Reading a leucine groove: how a small binder's side chains meet a sugar-transport protein

The surface this binder covers is a shallow stretch of leucines, edged by polar loops on one side and acidic residues on the other. It belongs to a PTS sugar transporter subunit IIA from Lactobacillaceae, part of a family that relays phosphoryl groups during sugar uptake. The structures are computed, and so is each verdict on binding, which reflects how good the modelled interface looks; nothing here was measured.

Target sequence: MIKYVIASHSGFAQGMRATLNFLTNNLKQITAITAYDDSQATDLNIDDLQELFTNLEPDDKIIFMTDINTGSVSQKIVPLILNRKNSFLITGVNIPVALSILLMDEKSVTQESLNTLVTDQEAAPKLVNLNDLLIDDPDDE
Starting binder, 63 residues: SDFTPEELVDVLEKISKYGMSITMLNIMIDHARELIKNTSGDIRRRARRLLRILIRRRRRKQR

Predicted structure:
């Protein structure tokens, strides 16, 4: 079994889940968690996070995806997974990366395969070169 | 595993309507090939059609 968790300071996790649910016909179970720093409205529910691990079998996998690289959300997750096998953390996630992860076979999910997926520059944000789009040749070849 | 064959072909068809990276195309191609191998009838036919579309798109990106 594989569990997918998206965690963020605000509505990023819920928006990501909604988009991924739409793209996958609601056939993937995605946990969306909103966390806050000391100044904000909703607590990260530590009991809910601990329950994710309590029901895991030894071969089960859990993938955490967070909004901000080196942000406080990812820093709170690290101590929970530091000494666990089959637990993975991806920061700065976007829809292309998350969707690819959801479509991977469970057996294919490893640190190495996830690293290959997240380092693929085709999944990174792209700046469109509008000058290339303005070149008009009616006889394009 | 996570999808029934019909659920998987439905999702792959939906996702194929959007832009895709080479990494996503390779994942979807592998799924389509497994569906062709392990199913029959309508699902196999849809998977073959999907595979042709995905391979054509991958060739265009590799130019």
């Amino acid at each position: 079994m594989i569990k997918y968790v998206i965690a963020s300071h605000s509505g990023f996790a819920q928006g990501m889940r909604a988009t991924l649910n739409f793209l996958t016909n609601n056939l993937k179970q995605i946990t969306a968690i909103t966390a806050y720093d000391d100044s904000q409205a909703t607590d990260l529910n530590i009991d809910d996070l601990q329950e994710l691990f309590t029901n895991l079998e030894p071969d089960d996998k859990i993938i955490f995806m967070t909004d901000i690289n080196t942000g406080s959300v990812s820093q709170k997750i690290v101590p929970l997974i530091l000494n666990r096998k089959n637990s993975f953390l991806i920061t700065g996630v976007n829809i292309p990366v998350a969707l690819s992860i959801l479509l991977m076979d469970e057996k294919s999910v490893t640190q190495e395969s996830l690293n290959t997926l997240v380092t693929d520059q085709e999944a990174a944000p792209k700046l469109v070169n509008l000058n290339d789009l303005l070149i008009d040749d009616p006889d394009d070849e | 595993s996570d999808f029934t064959p019909e659920e998987l072909v439905d999702v792959l068809e939906k996702i194929s309507k959007y832009g895709m990276s080479i990494t996503m195309l390779n994942i979807m191609i592998d799924h389509a090939r497994e569906l062709i191998k392990n199913t029959s009838g309508d699902i196999r036919r849809r998977a073959r059609r999907l595979l042709r579309i995905l391979i054509r798109r991958r060739r265009r990106k590799q130019r």

On the target, Leu23, Leu99 and Leu103 form the greasy centre. Asn25, Leu27 and Lys28 lie in a loop at one edge, while Asp120 and Glu122 supply negative charge at the other. The binder lays its first two helices here. Val11, Lys14 and Ile15 come from helix 1, Met24 and Ile27 from helix 2, and the loop between the helices brings Tyr18 and Ser21. Phe3, ahead of helix 1, covers Leu27, Lys28 and Leu103.

1. Q: Lys14 sits on helix 1 of the binder. Its side chain hydrogen-bonds to the target's Asn25 and to the backbone of Phe22, and it lies against Phe22 and Leu23. Does K14I weaken or strengthen binding to the target?
A: Weakens, and by a large margin, in the prediction. Ile14 has no reliably modelled position at the interface, so its contacts can't be read. Isoleucine cannot form side-chain hydrogen bonds, which probably leaves the polar groups here unsatisfied. Lys14 stays.

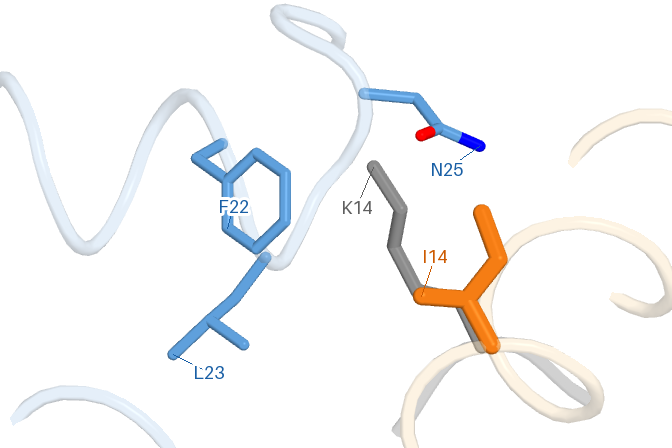
Close-up of K14I laid onto the earlier design's pose, with the old side chain gray, the new one orange, and the target's Phe22, Leu23 and Asn25 blue. Here and below, any dashes link polar atoms that lie close in one sampled model; the text follows the consensus of the predictions, so the two can differ.

2. Q: The next variant carries D10N/T23S/R63Q. Asp10, on helix 1, only grazes the target's Asn25. Thr23, early in helix 2, touches Leu117 and Asp120 and hydrogen-bonds to Asp120. Arg63, at the tail, has no lasting contact. Does the trio bring about stronger binding than that of the best design so far?
A: No; predicted binding matches the reference. Ser23 keeps a hydrogen bond to Asp120 and adds one from its backbone, but loses touch with Leu117. Asn10 still grazes Asn25, and Gln63 comes only loosely near Glu141. Serine retains threonine's hydroxyl, which may be why little changes. None of the three is carried forward.

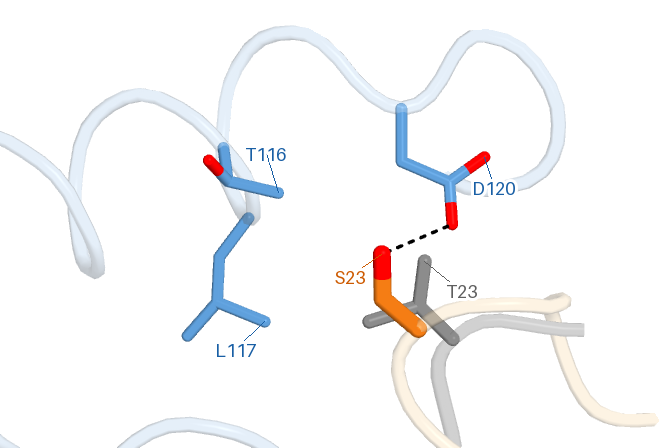
Close-up of T23S beside the target's Thr116, Leu117 and Asp120.

3. Q: This variant combines S21P/M24L/I55E. Ser21, in the loop before helix 2, touches the target's Glu122. Met24, on helix 2, covers Leu99, Ser100 and Leu103. Ile55, on helix 3, has no steady contact. Does the binder bind the target better with these mutations?
A: Yes, much better, according to the prediction. Pro21 now reaches Pro96 and Ala123 as well as Glu122. Leu24 keeps Leu99 and Ser100 but gives up Leu103, Glu55 touches nothing on the target, and Lys14 loses its contact with Phe22. The wider nonpolar contact of proline may help, though the three mutations can't be told apart. All three join the best design so far.

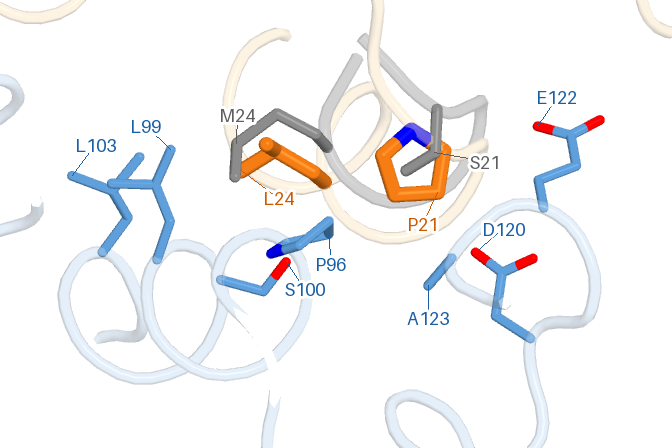
Close-up of S21P and M24L, with the target's Pro96, Leu99, Ser100, Leu103, Asp120, Glu122 and Ala123.

4. Q: Val11, on helix 1, rests on the target's Thr24 and Asn25. Good or bad for binding: V11A?
A: Bad, by prediction. Ala11 touches Thr24 and Leu27, and Lys14 regains Phe22, but Phe3 loses Leu103 and Glu7 loses Leu27. Alanine is smaller than valine, so it probably fills this spot less well. Val11 remains.

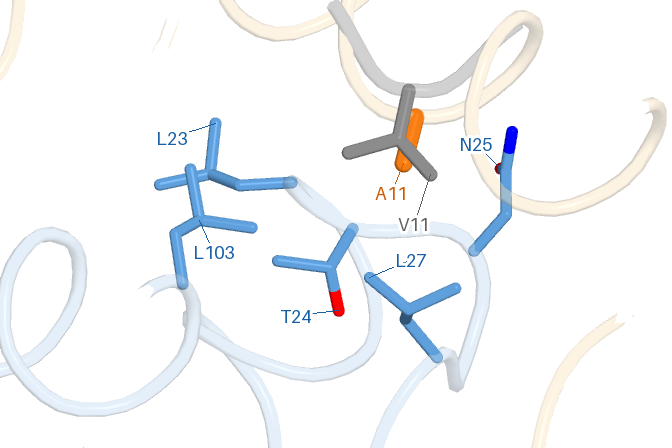
Close-up of V11A near the target's Leu23, Thr24, Asn25, Leu27 and Leu103.

5. Q: P21R/I27R puts two arginines into the interface. Pro21 touches the target's Pro96, Glu122 and Ala123; Ile27, on helix 2, sits against Ser100 and Leu103. Can the P21R/I27R variant out-bind the best design so far?
A: No, it is predicted to fall far short. Both arginines form side-chain hydrogen bonds to target backbone, Arg21 at Glu122 and Ala124, Arg27 at Ser100. Yet Arg21 gives up Pro96 and Ala123, and the backbone hydrogen bonds from Ile22 to Glu122 and from Thr23 to Asp120 disappear. Large charged side chains probably suit this largely nonpolar contact poorly, but the pair doesn't show which mutation costs more. Neither is kept.

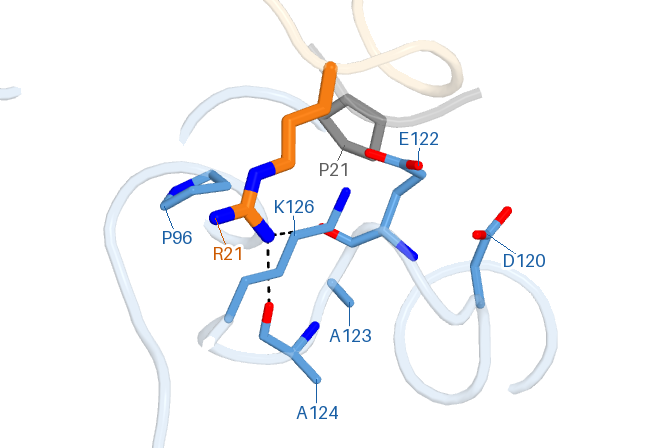
Close-up of P21R with the target's Pro96, Asp120, Glu122, Ala123, Ala124 and Lys126.

6. Q: Ile15, on helix 1, faces the target's Leu99 and Leu103. Were the binder to carry I15L, how would it fare against the target relative to the best design so far?
A: Likely worse than the reference. Leu15 holds on to Leu99 but trades Leu103 for Leu23. The two side chains match in size and polarity, so the difference may lie in their branching; the contacts alone don't settle it. Ile15 stays.

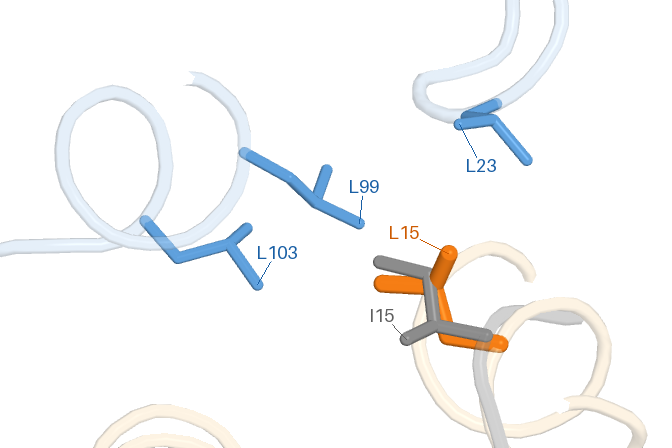
Close-up of I15L among the target's Leu23, Leu99 and Leu103.

7. Q: D10N/T23S returns without the tail mutation, now on the improved design. Asp10 still only brushes the target's Asn25. Thr23 touches Thr116, Leu117 and Asp120, with hydrogen bonds to Asp120 from both backbone and side chain. Does the pair weaken or strengthen binding to the target?
A: Strengthens, by prediction. Ser23 keeps both hydrogen bonds to Asp120 while dropping Thr116 and Leu117, and Asn10 sits much as Asp10 did. The contacts don't explain the gain. Nor is it clear whether the changed background or the absence of R63Q separates this result from the earlier tie. Both mutations are carried forward.

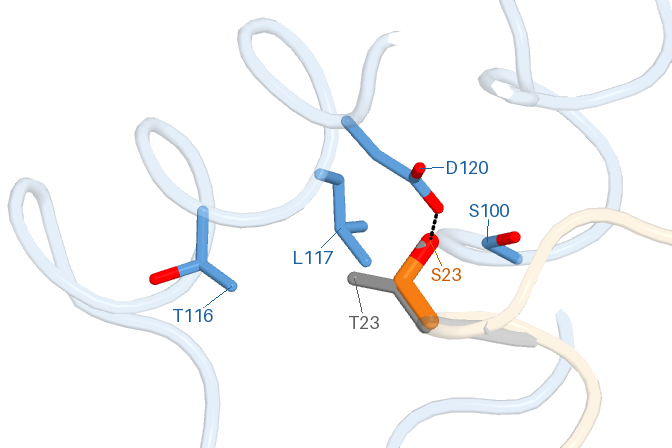
Close-up of T23S beside the target's Ser100, Thr116, Leu117 and Asp120.

8. Q: K14Q/P21N alters both helix 1 and the loop. Lys14 hydrogen-bonds to the target's Asn25 and to the backbone of Phe22, and touches Leu23. Pro21 covers Pro96, Glu122 and Ala123. Does K14Q/P21N bring about stronger binding than that of the best design so far?
A: No, binding weakens greatly in the prediction. Neither new side chain is placed with any certainty, so there are no new contacts to interpret. Glutamine is shorter than lysine and uncharged, and asparagine is more polar than proline; either change could hurt, and they weren't separated. Lys14 and Pro21 stay.

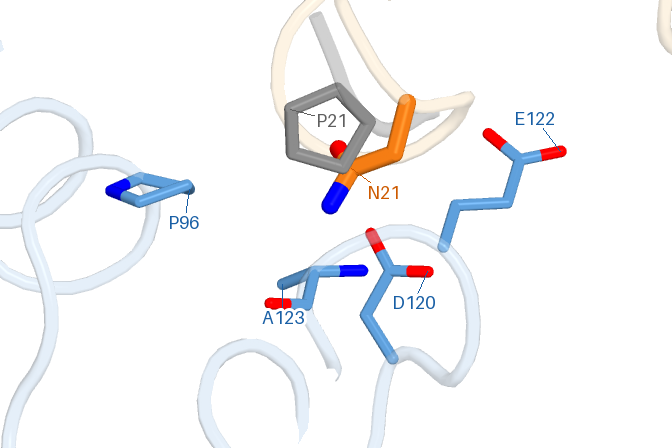
Close-up of P21N laid onto the earlier design's pose, with the target's Pro96, Asp120, Glu122 and Ala123.

9. Q: Ile22 opens helix 2. Its backbone hydrogen-bonds to the target's Asp120 and Glu122, and its side chain lies against Glu122. Does the binder bind the target better with I22N?
A: No, worse, the model suggests. The backbone hydrogen bonds survive, but the side chain no longer rests on Glu122. Asparagine is short as well as polar, so it probably covers less here. Ile22 is retained.

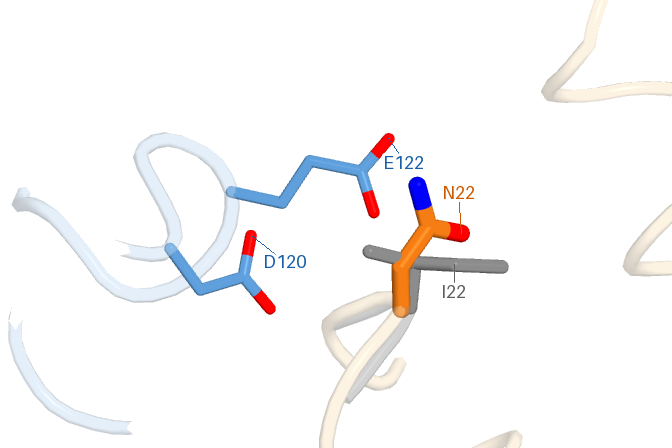
Close-up of I22N with the target's Asp120 and Glu122.

10. Q: The same Ile22, with the same contacts to the target's Asp120 and Glu122, now becomes a long, positively charged residue. Good or bad for binding: I22K?
A: Neither good nor bad, by prediction. Lys22 keeps the backbone hydrogen bonds and, like Asn22, loses the side-chain contact with Glu122. Its greater length may make up for what asparagine lacked, though the contacts don't show how. The best design so far is unchanged.

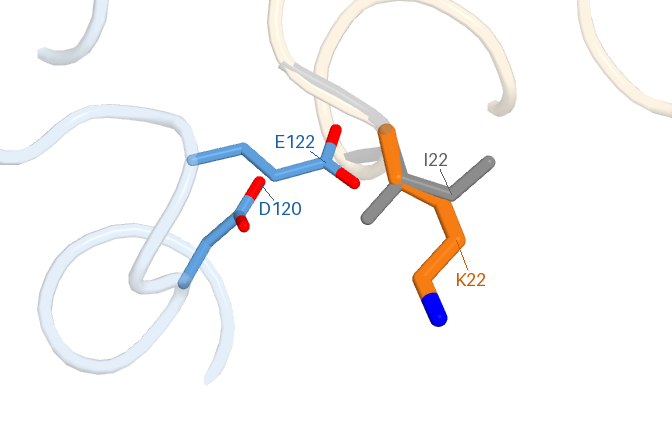
Close-up of I22K with the target's Asp120 and Glu122.

11. Q: E7G/Y18I/L24E touches three places. Glu7, on helix 1, lies against the target's Leu27; Tyr18, in the loop, against Leu23; Leu24, on helix 2, against Leu99 and Ser100. Can the E7G/Y18I/L24E variant out-bind the best design so far?
A: No, it falls far short in the prediction. Gly7 has no steady contact and Ile18 hardly reaches Leu23. Glu24 does gain Leu103 and a hydrogen bond to Ser100, but a negative charge among leucines is probably costly. The three aren't separated, and none is kept.

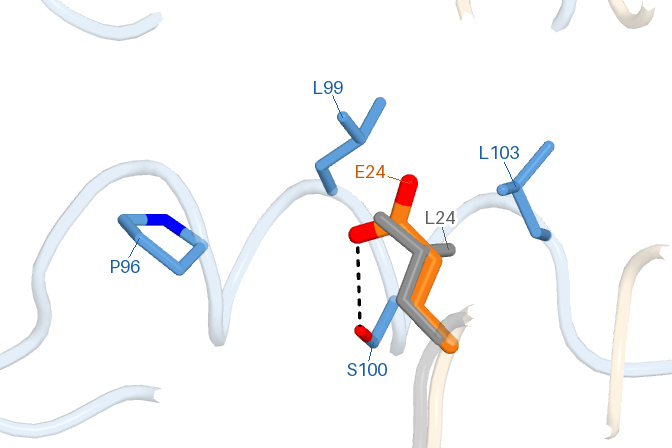
Close-up of L24E among the target's Pro96, Leu99, Ser100 and Leu103.

12. Q: S1P/V11M changes the first residue and helix 1. Ser1 only skims the target's Asp105, while Val11 sits on Thr24 and Asn25. Were the binder to carry S1P/V11M, how would it fare against the target relative to the best design so far?
A: Likely worse than the reference. Met11 swaps Asn25 for Leu103, Pro1 drifts to the fringe of Lys28, and the neighbouring Asp2 loses its salt bridge with Lys28. Methionine is longer than valine and may fit this spot less neatly, but S1P could share the blame. Ser1 and Val11 stay.

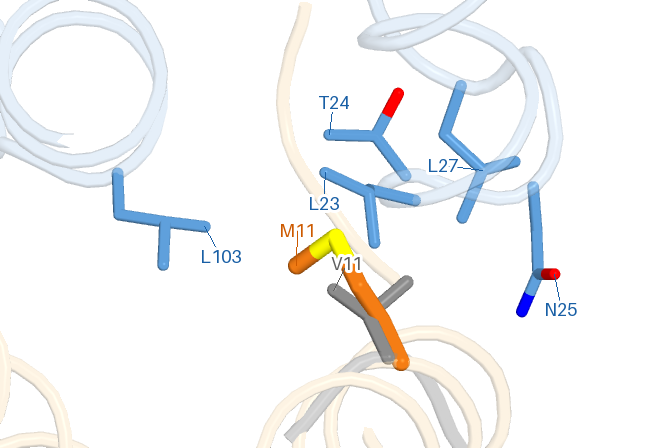
Close-up of V11M near the target's Leu23, Thr24, Asn25, Leu27 and Leu103.

13. Q: Thr4 lies just ahead of helix 1 and has no steady contact with the target. Does T4D weaken or strengthen binding to the target?
A: Strengthens, in the prediction. Asp4 touches nothing either, but its surroundings shift. Asp2 exchanges its salt bridge with Lys28 for a backbone hydrogen bond to Asp105, despite the like charges there, and Ile15 loses Leu103. These contacts don't explain the gain. T4D joins the best design so far.

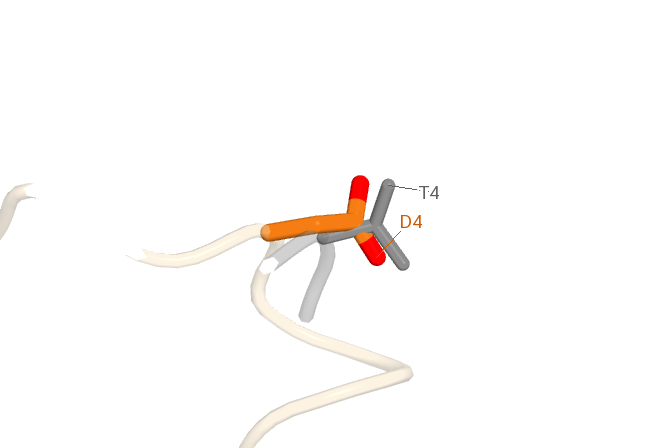
Close-up of T4D, where no target residue is close enough to be drawn.

14. Q: Back at Ile22, the backbone still hydrogen-bonds to the target's Asp120 and Glu122, and the side chain rests on Glu122. Does I22R bring about stronger binding than that of the best design so far?
A: No; predicted binding matches the reference. Arg22 keeps the backbone hydrogen bonds and adds a salt bridge with Glu122, as opposite charges allow. That attraction perhaps only offsets the nonpolar contact it replaces. Ile22 stays.

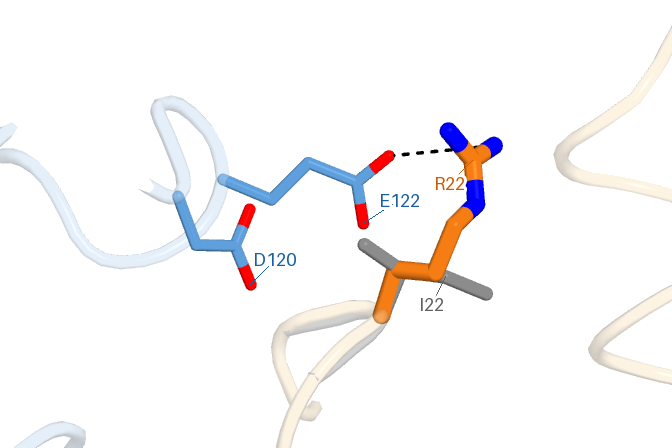
Close-up of I22R with the target's Asp120 and Glu122.

15. Q: Leu24, on helix 2, lies on the target's Leu99 and Ser100. Does the binder bind the target better with L24K?
A: No, much worse, by prediction. Lys24 touches Leu99 and Leu103 instead, Ser1 gains a hydrogen bond to Asp105, and Ile15 recovers Leu103, while Pro21 loses Pro96. Placing a positive charge against leucines probably outweighs those gains. Leu24 is kept.

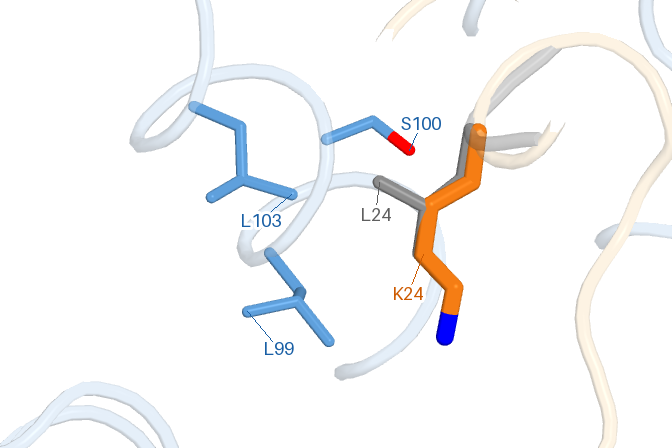
Close-up of L24K with the target's Leu99, Ser100 and Leu103.

16. Q: The same Leu24, on the target's Leu99 and Ser100, is now exchanged for a large aromatic residue. Good or bad for binding: L24Y?
A: Bad, and strongly so in the prediction. Tyr24 keeps both contacts and adds Pro96, and Tyr18 gains Phe22. Elsewhere, Val11 loses Asn25, Pro21 loses Ala123, and Ile22 loses its backbone hydrogen bond to Asp120. Tyrosine is probably too bulky for this spot and pushes its neighbours out of place. Leu24 remains.

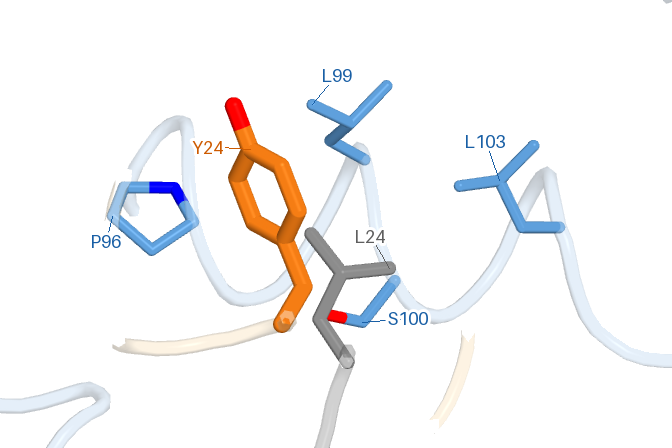
Close-up of L24Y with the target's Pro96, Leu99, Ser100 and Leu103.

17. Q: Ile22, still held to the target's Asp120 and Glu122 by its backbone and touching Glu122 with its side chain, is replaced by a neutral polar residue. Can the I22Q variant out-bind the best design so far?
A: No, it ties, according to the prediction. Gln22 keeps the backbone hydrogen bonds but not the side-chain contact with Glu122. Glutamine is longer than asparagine, which may be why it is better tolerated. Ile22 stays.

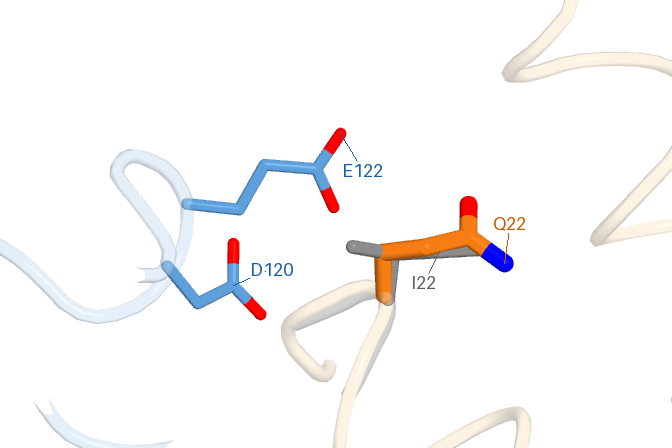
Close-up of I22Q with the target's Asp120 and Glu122.

The overall best is therefore the design that took on T4D, carrying T4D/D10N/S21P/T23S/M24L/I55E relative to the start. It is predicted to bind far better than the starting binder. Its modelled interface also includes a salt bridge between Lys61, on helix 3, and the target's Glu122.

Final binder: SDFDPEELVNVLEKISKYGMPISLLNIMIDHARELIKNTSGDIRRRARRLLRILERRRRRKQR

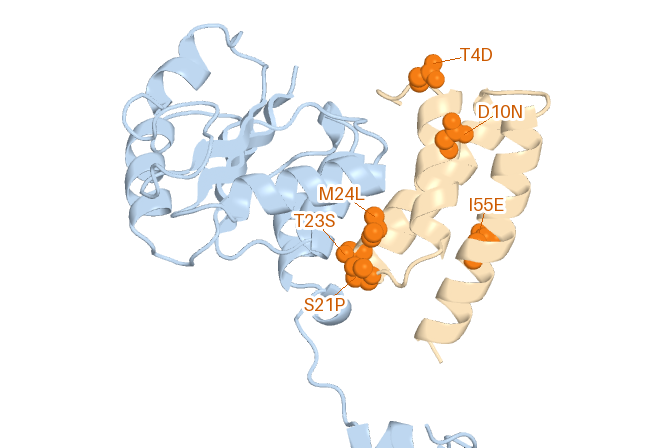
The whole final complex, target pale blue and binder pale orange, with the side chains that differ from the start shown as orange spheres.

What does this target want from a binder? The predictions favor a compact nonpolar residue at position 24, against the target's Leu99 and Ser100. Leucine serves there, while lysine and tyrosine each cost a great deal, and glutamate did poorly in company with other mutations. Position 14 calls for lysine, which meets Asn25 and the backbone of Phe22; isoleucine alone fails badly, and glutamine fared no better alongside P21N. Positions 11 and 15 favor valine and isoleucine, with even modest changes of size or shape predicted to hurt, although methionine at 11 was tried only together with S1P.

Proline at position 21 looks well suited to Pro96, Glu122 and Ala123, but it arrived with other mutations, and its replacements were never tested alone. Serine at 23 keeps the hydrogen bonds to Asp120, and its benefit can't be separated from that of D10N. Position 22 is forgiving: its backbone does the holding, and long polar or charged side chains match isoleucine, whereas short asparagine does not. Aspartate at 4 is favored for reasons the contacts don't reveal. Above all, avoid putting charge or excess bulk against the leucines, and don't assume that an added hydrogen bond will pay for lost fit.